Client: The target is a cold-shock protein from Pseudomonadota: MAVVAKCIITNSEEGRGAFAIRADTDENVYFPMGITEALGLEEFEEVEAILIKNDRPDPAWKAIRARRMGTDEENDIDD

The starting minibinder is: QRPASEETARIIIGIYLNAARIYYFLGGGEADREVIRNLDGAVSRIRQEQPELFDRVLNDWLEENR

In silico complex, binder last:
């Protein structure tokens, strides 16, 4: 039931949680406000998350645990 | 606003364009329309704020999906 997946935040509003897309399956994911606020998730941020099926058919997935990846370590990028 | 990386833009724009292709040309259903709806804002923001990146990603997608 639970799966681990890389997600990309596609919509994030203060006080409302966030939505993301699973990079491997193209499915929509809901990130509850507790997770989004704890991690300070911003749009286009890459997040590795543990997902379960959502109570609703869309988005199909709900994140129950997550960690930020890629945004604090920008390799090979110059100004 | 955090800018999208090239990898992020390719994933988002690719998913969006694939869903649009399926929905409009291949008989796709509500799931494909929902993908389009869910990503329309993000794609629009990349197109508006990072137009050179958007154009590069779009051209690559078009080449791959001829």
């Amino acid at each position: 039931m639970a799966v681990v997946a890389k997600c990309i935040i596609t919509n994030s509003e203060e006080g409302r949680g966030a939505f993301a897309i699973r990079a491997d399956t193209d499915e929509n994911v809901y990130f509850p406000m507790g997770i989004t606020e704890a991690l300070g998730l911003e749009e286009f941020e890459e997040v590795e998350a543990i997902l379960i099926k959502n109570d609703r058919p869309d988005p199909a997935w709900k994140a129950i645990r997550a960690r930020r990846m890629g945004t604090d370590e920008e390799n090979d990028i110059d100004d | 606003q955090r800018p999208a990386s090239e990898e992020t833009a390719r994933i988002i724009i690719g998913i969006y364009l694939n869903a649009a292709r399926i929905y409009y040309f291949l008989g796709g259903g509500e799931a494909d329309r929902e993908v389009i709806r869910n990503l329309d804002g993000a794609v629009s923001r990349i197109r508006q704020e990072q137009p050179e990146l958007f154009d590069r990603v779009l051209n690559d997608w078009l080449e791959e999906n001829r």

Consultant: All structures and binding effects described here are computed predictions, not laboratory measurements.

Client: The first round mutates the binder's arginine 2 to tryptophan. Arg2 sits in a loop, against the target's Glu45. How does this change affinity?

Consultant: The prediction is that it falls, so the starting sequence remains the working design. Trp2 cannot be placed reliably, but a positive side chain may suit this acidic patch better than an aromatic ring.

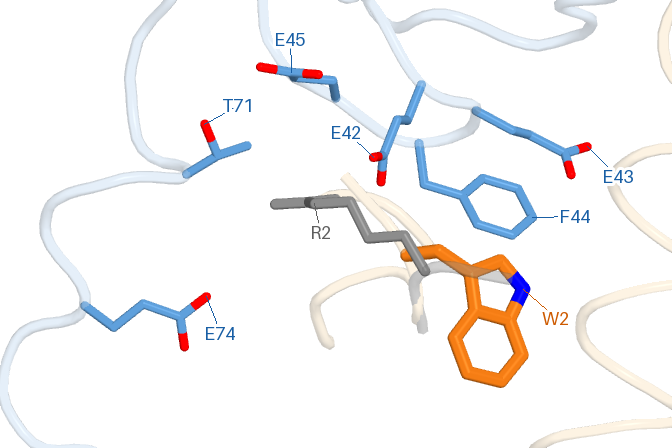
Arginine 2 (gray) to tryptophan (orange), with target residues including Glu43, Phe44 and Glu45 in blue. Throughout, dashed lines are the polar contacts of just the one model drawn; the description keeps to bonds found in a majority of the models.

Client: In helix 2, Glu34 lies near the target's similarly negative Asp58. Is glutamate 34 to aspartate better, worse or the same for binding?

Consultant: Better, as modelled, and it joins the working design. Asp34 still faces that like charge but now rests against Asp58, so the shorter side chain may simply fit more neatly.

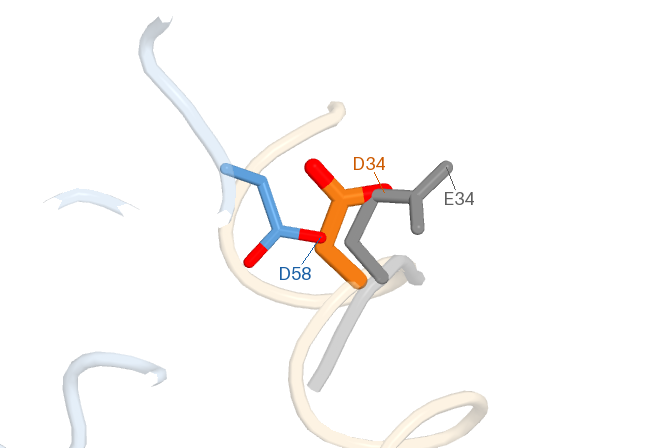
Glutamate 34 to aspartate, beside the target's Asp58.

Client: Arg45, in helix 2, forms a salt bridge with target Glu43 and a hydrogen bond to the backbone of target Thr10. Is arginine 45 to glutamine expected to enhance or reduce affinity?

Consultant: It is expected to reduce it, so Arg45 stays. Gln45 hydrogen-bonds to Glu43 and touches target Phe44, which probably cannot replace the salt bridge and backbone bond. The binder's Asn38 also loses its hydrogen bond to target Asp58.

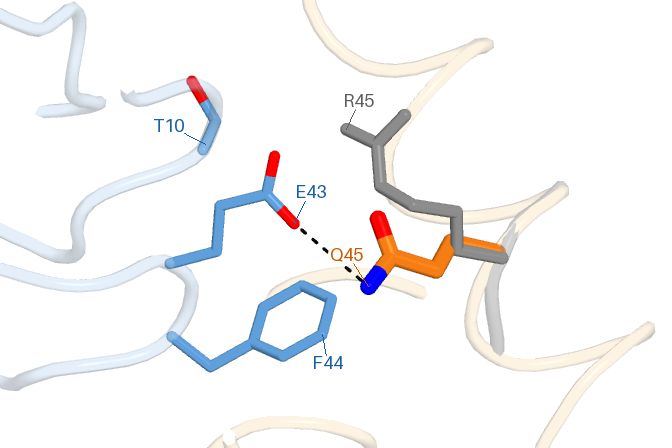
Arginine 45 to glutamine, with the target's Thr10, Glu43 and Phe44.

Client: Ile46, in helix 2, leans on the target's Phe44. Could isoleucine 46 to tyrosine boost binding?

Consultant: No, predicted binding drops sharply. No dependable pose emerges, though the large, polar-tipped ring may not fit beside Phe44.

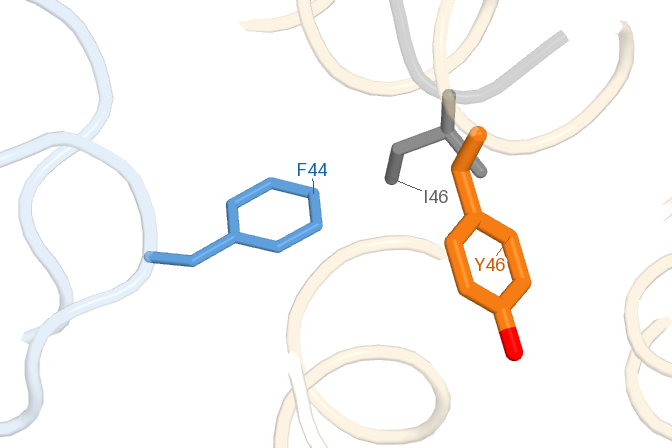
Isoleucine 46 to tyrosine, beside the target's Phe44.

Client: Ile15, in helix 1, touches the target's Asp26. What does isoleucine 15 to arginine do to affinity?

Consultant: It is predicted to lower it. Yet Arg15 makes a salt bridge with Asp26 and hydrogen bonds to the target backbone at Arg22, Ala23 and Thr25. Stripping water from the charge may cost more than these return, and binder Asn38 again loses its bond to target Asp58.

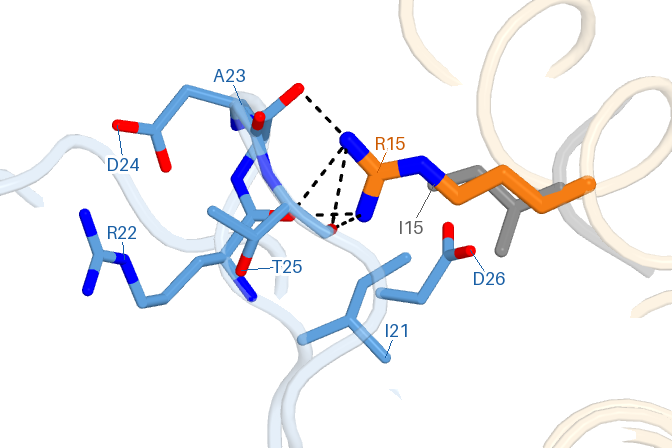
Isoleucine 15 to arginine, with the target stretch from Ile21 to Asp26.

Client: Leu39, in helix 2, sits against the target's Thr10 and Ile21. How does leucine 39 to arginine compare with the working design?

Consultant: Its computed binding is far worse. The arginine's position is uncertain, but a long, charged side chain plausibly suits this largely nonpolar spot poorly.

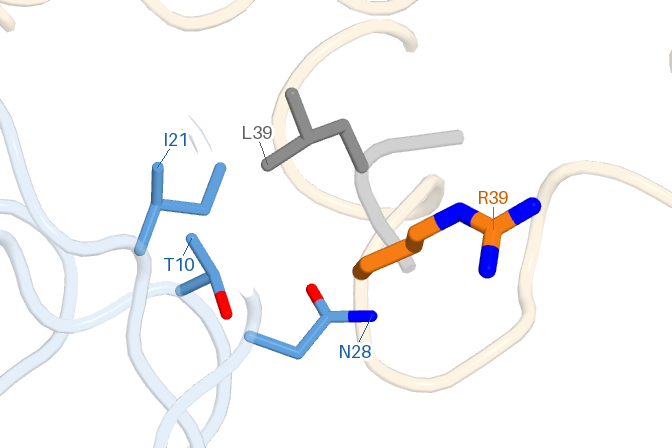
Leucine 39 to arginine, with the target's Thr10, Ile21 and Asn28.

Client: Ala42, in helix 2, meets the target's Thr10 and Phe44. Should alanine 42 to valine enhance affinity or reduce it?

Consultant: A large reduction is expected. There is no trustworthy pose to inspect, but the helix may lie too close to the target for a branched side chain.

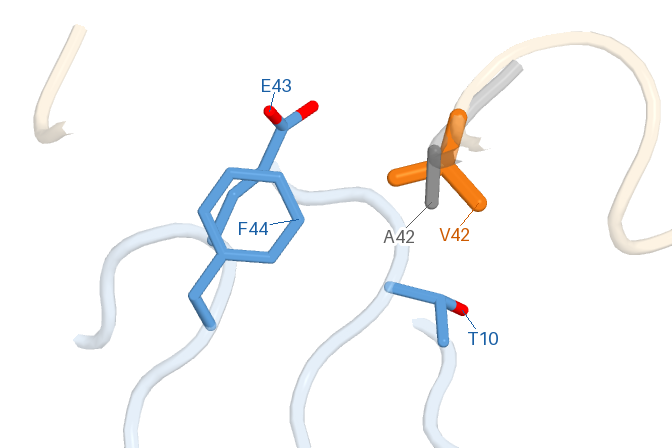
Alanine 42 to valine, with the target's Thr10, Glu43 and Phe44.

Client: Ile12, in helix 1, contacts the target's Ile8 and Phe44. Might isoleucine 12 to glutamine strengthen binding?

Consultant: No, modelled binding is much weaker. Gln12 has no reliable placement; a polar amide is probably a poor partner for those two hydrophobic strand residues.

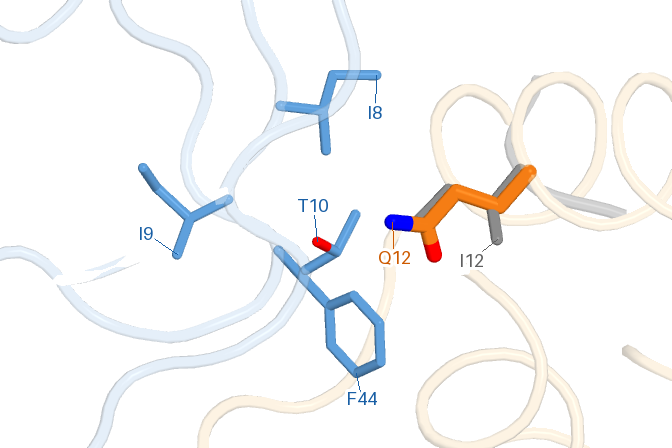
Isoleucine 12 to glutamine, with the target's Ile8, Ile9, Thr10 and Phe44.

Client: Asn38, in helix 2, touches target Asn28 and hydrogen-bonds to target Asp58. How does asparagine 38 to leucine affect affinity?

Consultant: It lowers predicted affinity greatly, and the pose is uncertain. Leucine is similar in size but has no hydrogen-bonding side chain, which suggests that polarity matters here.

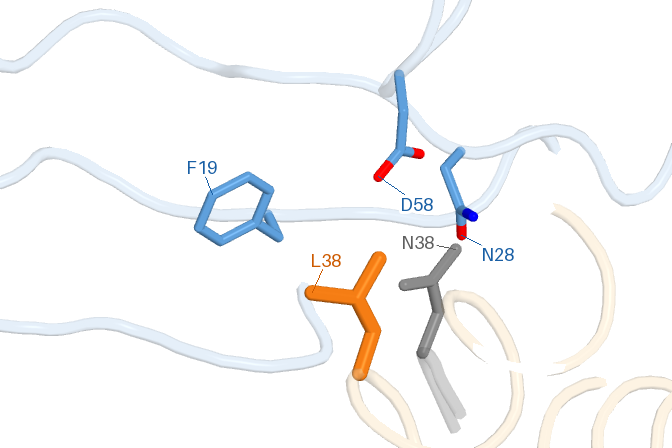
Asparagine 38 to leucine, with the target's Phe19, Asn28 and Asp58.

Client: Pro3, in the binder's opening loop, only grazes target Phe44. Is proline 3 to leucine better, worse or the same?

Consultant: Better, by prediction, and it is carried forward with Asp34. Leu3 also just brushes Phe44, so the contacts do not explain the gain.

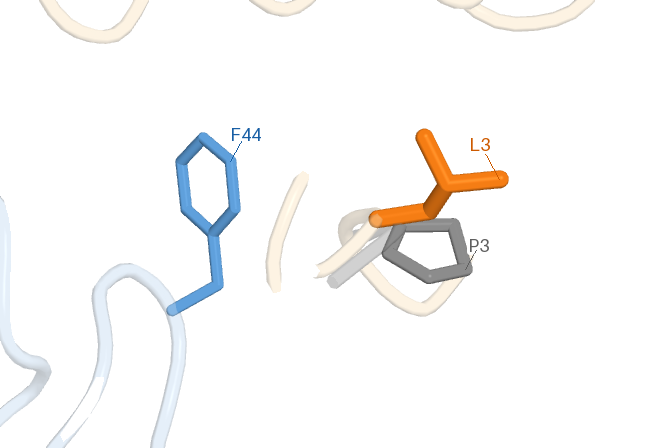
Proline 3 to leucine, near the target's Phe44.

Client: Glu49, in helix 2, has no consistent contact with the target. Is glutamate 49 to arginine expected to raise or lower affinity?

Consultant: Neither: predicted affinity is about level, so the working design keeps Glu49. Arg49 forms a salt bridge with target Glu43, but binder Arg37 loses one with target Asp58, and binder Ala42 leaves target Phe44. These changes may cancel.

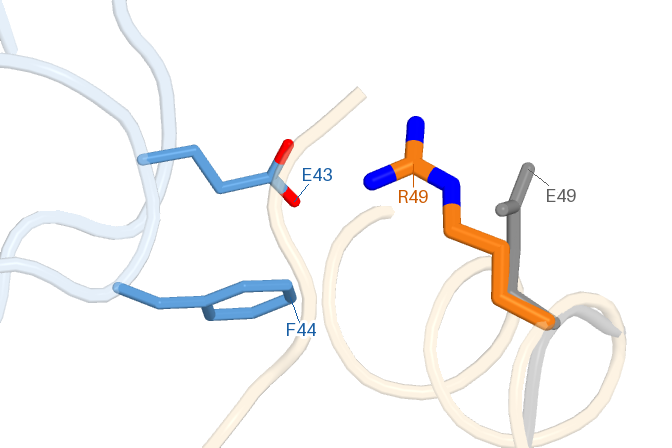
Glutamate 49 to arginine, with the target's Glu43 and Phe44.

Client: Back in helix 1, Ile12 rests on target Ile8 and Phe44. Could isoleucine 12 to leucine boost binding?

Consultant: Yes, predicted binding improves, and the mutation is kept. Leu12 has the same partners, but its different branching may let the binder settle differently. Binder Ile15 gains contact with target Ile21, while Asn38 and the Asp34 backbone gain hydrogen bonds to target Thr10 and Asn28, respectively. In exchange, binder Arg37 and Asn38 let go of target Asp58, and Leu39 of target Ile21.

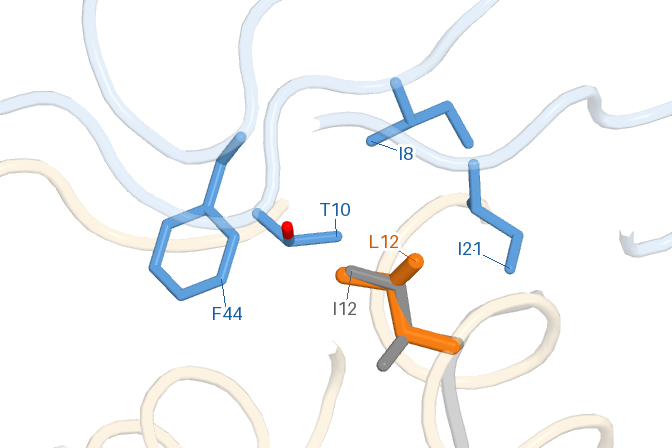
Isoleucine 12 to leucine, with the target's Ile8, Thr10, Ile21 and Phe44.

Client: The binder's Asp34 now bonds through its backbone to target Asn28 and still abuts the negative Asp58. Is aspartate 34 to alanine better than the working design, worse or the same?

Consultant: Far worse in the prediction, so Asp34 stays. Ala34 keeps both contacts and removes the like-charge pairing, and binder Leu39 regains target Ile21. The contacts do not account for this loss.

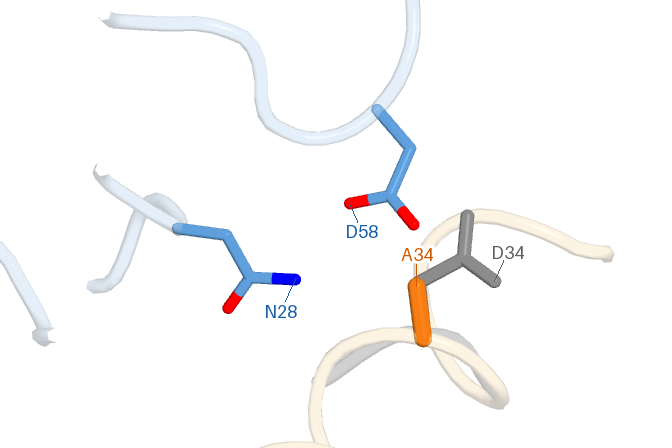
Aspartate 34 to alanine, with the target's Asn28 and Asp58.

Client: This round repeats glutamate 49 to arginine, now with Leu12 in the binder. Glu49 still lacks a steady target partner. Is the expected effect enhancing or reducing?

Consultant: It is expected to be enhancing, and Arg49 enters the working design. It again pairs with target Glu43, which binder Arg2 now touches too, while Ala42 again leaves target Phe44. The binder's Arg37 salt bridge is already gone, so the new one may come at less cost. A mutation's value can depend on its background.

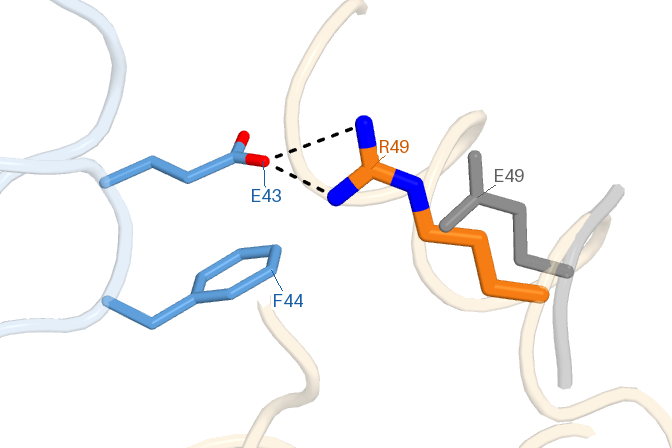
Glutamate 49 to arginine, beside the target's Glu43 and Phe44.

Client: The binder's Ala42 now touches only target Thr10. Could alanine 42 to valine help binding in this setting?

Consultant: No, computed binding falls steeply again. Val42 reaches both Thr10 and Phe44, but binder Asp34 loses its contacts with target Asn28 and Asp58. The added bulk may lever that part of helix 2 away.

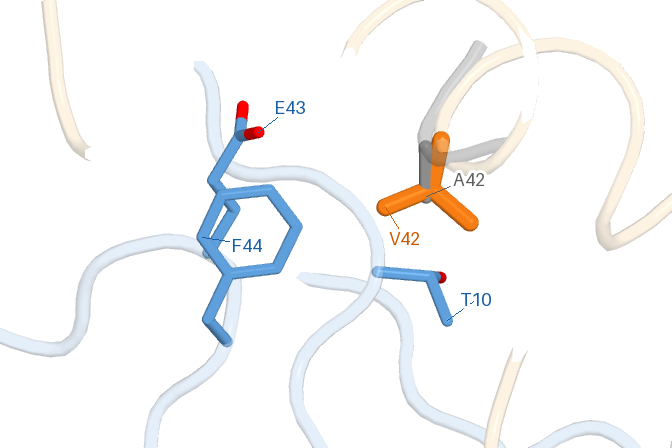
Alanine 42 to valine, beside the target's Thr10, Glu43 and Phe44.

Client: Ala4, in the opening loop, lies against target Phe44. How does alanine 4 to valine change affinity?

Consultant: Predicted affinity is about unchanged, so Ala4 stays. Val4 still touches Phe44 while binder Thr8 no longer does, so the larger side chain may merely redistribute the packing.

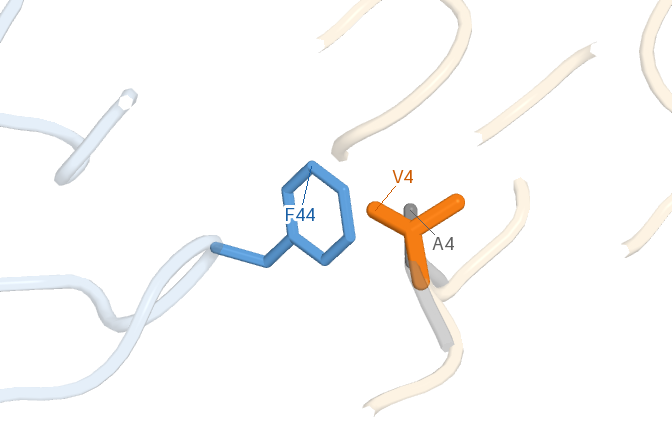
Alanine 4 to valine, beside the target's Phe44.

Client: Which design ranks best overall?

Consultant: The one combining proline 3 to leucine, isoleucine 12 to leucine, glutamate 34 to aspartate and glutamate 49 to arginine: QRLASEETARILIGIYLNAARIYYFLGGGEADRDVIRNLDGAVSRIRQRQPELFDRVLNDWLEENR

Its predicted binding is far better than the starting design's, and its interface is modelled with confidence.

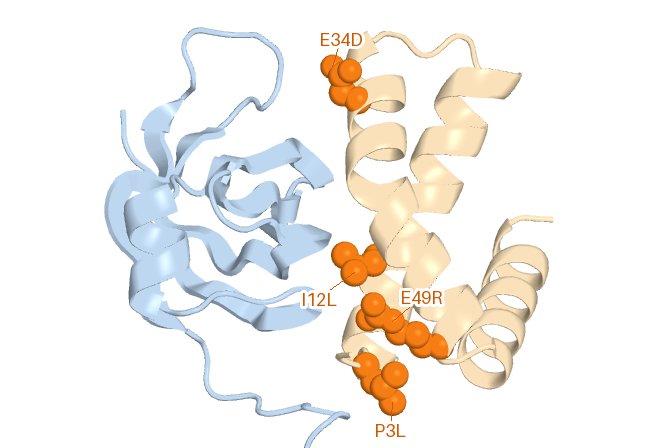
The whole final complex, with the target pale blue, the binder pale orange and the mutated side chains as orange spheres.

Client: What does this target want from a binder?

Consultant: The predictions favor a closely fitted nonpolar center. Binder Leu12 covers target Ile8 and Phe44, Ile46 also meets Phe44, Ile15 meets Ile21, and Leu39 and a small Ala42 lie against Thr10.

Around that center, they favor specific polar side chains on the binder: Asn38 to hydrogen-bond with target Thr10, Asn28 and the Ala20 backbone, and arginines at 45 and 49 to pair with target Glu43. They also prefer arginine to tryptophan at position 2 and, for less evident reasons, aspartate at 34 and leucine at 3.

They argue against extra bulk at binder positions 42 and 46, glutamine at 12, arginine at 15 or 39, and nonpolar replacements at 34 or 38. Added contacts alone are a poor guide, since a mutation can gain them locally while disturbing others across the interface.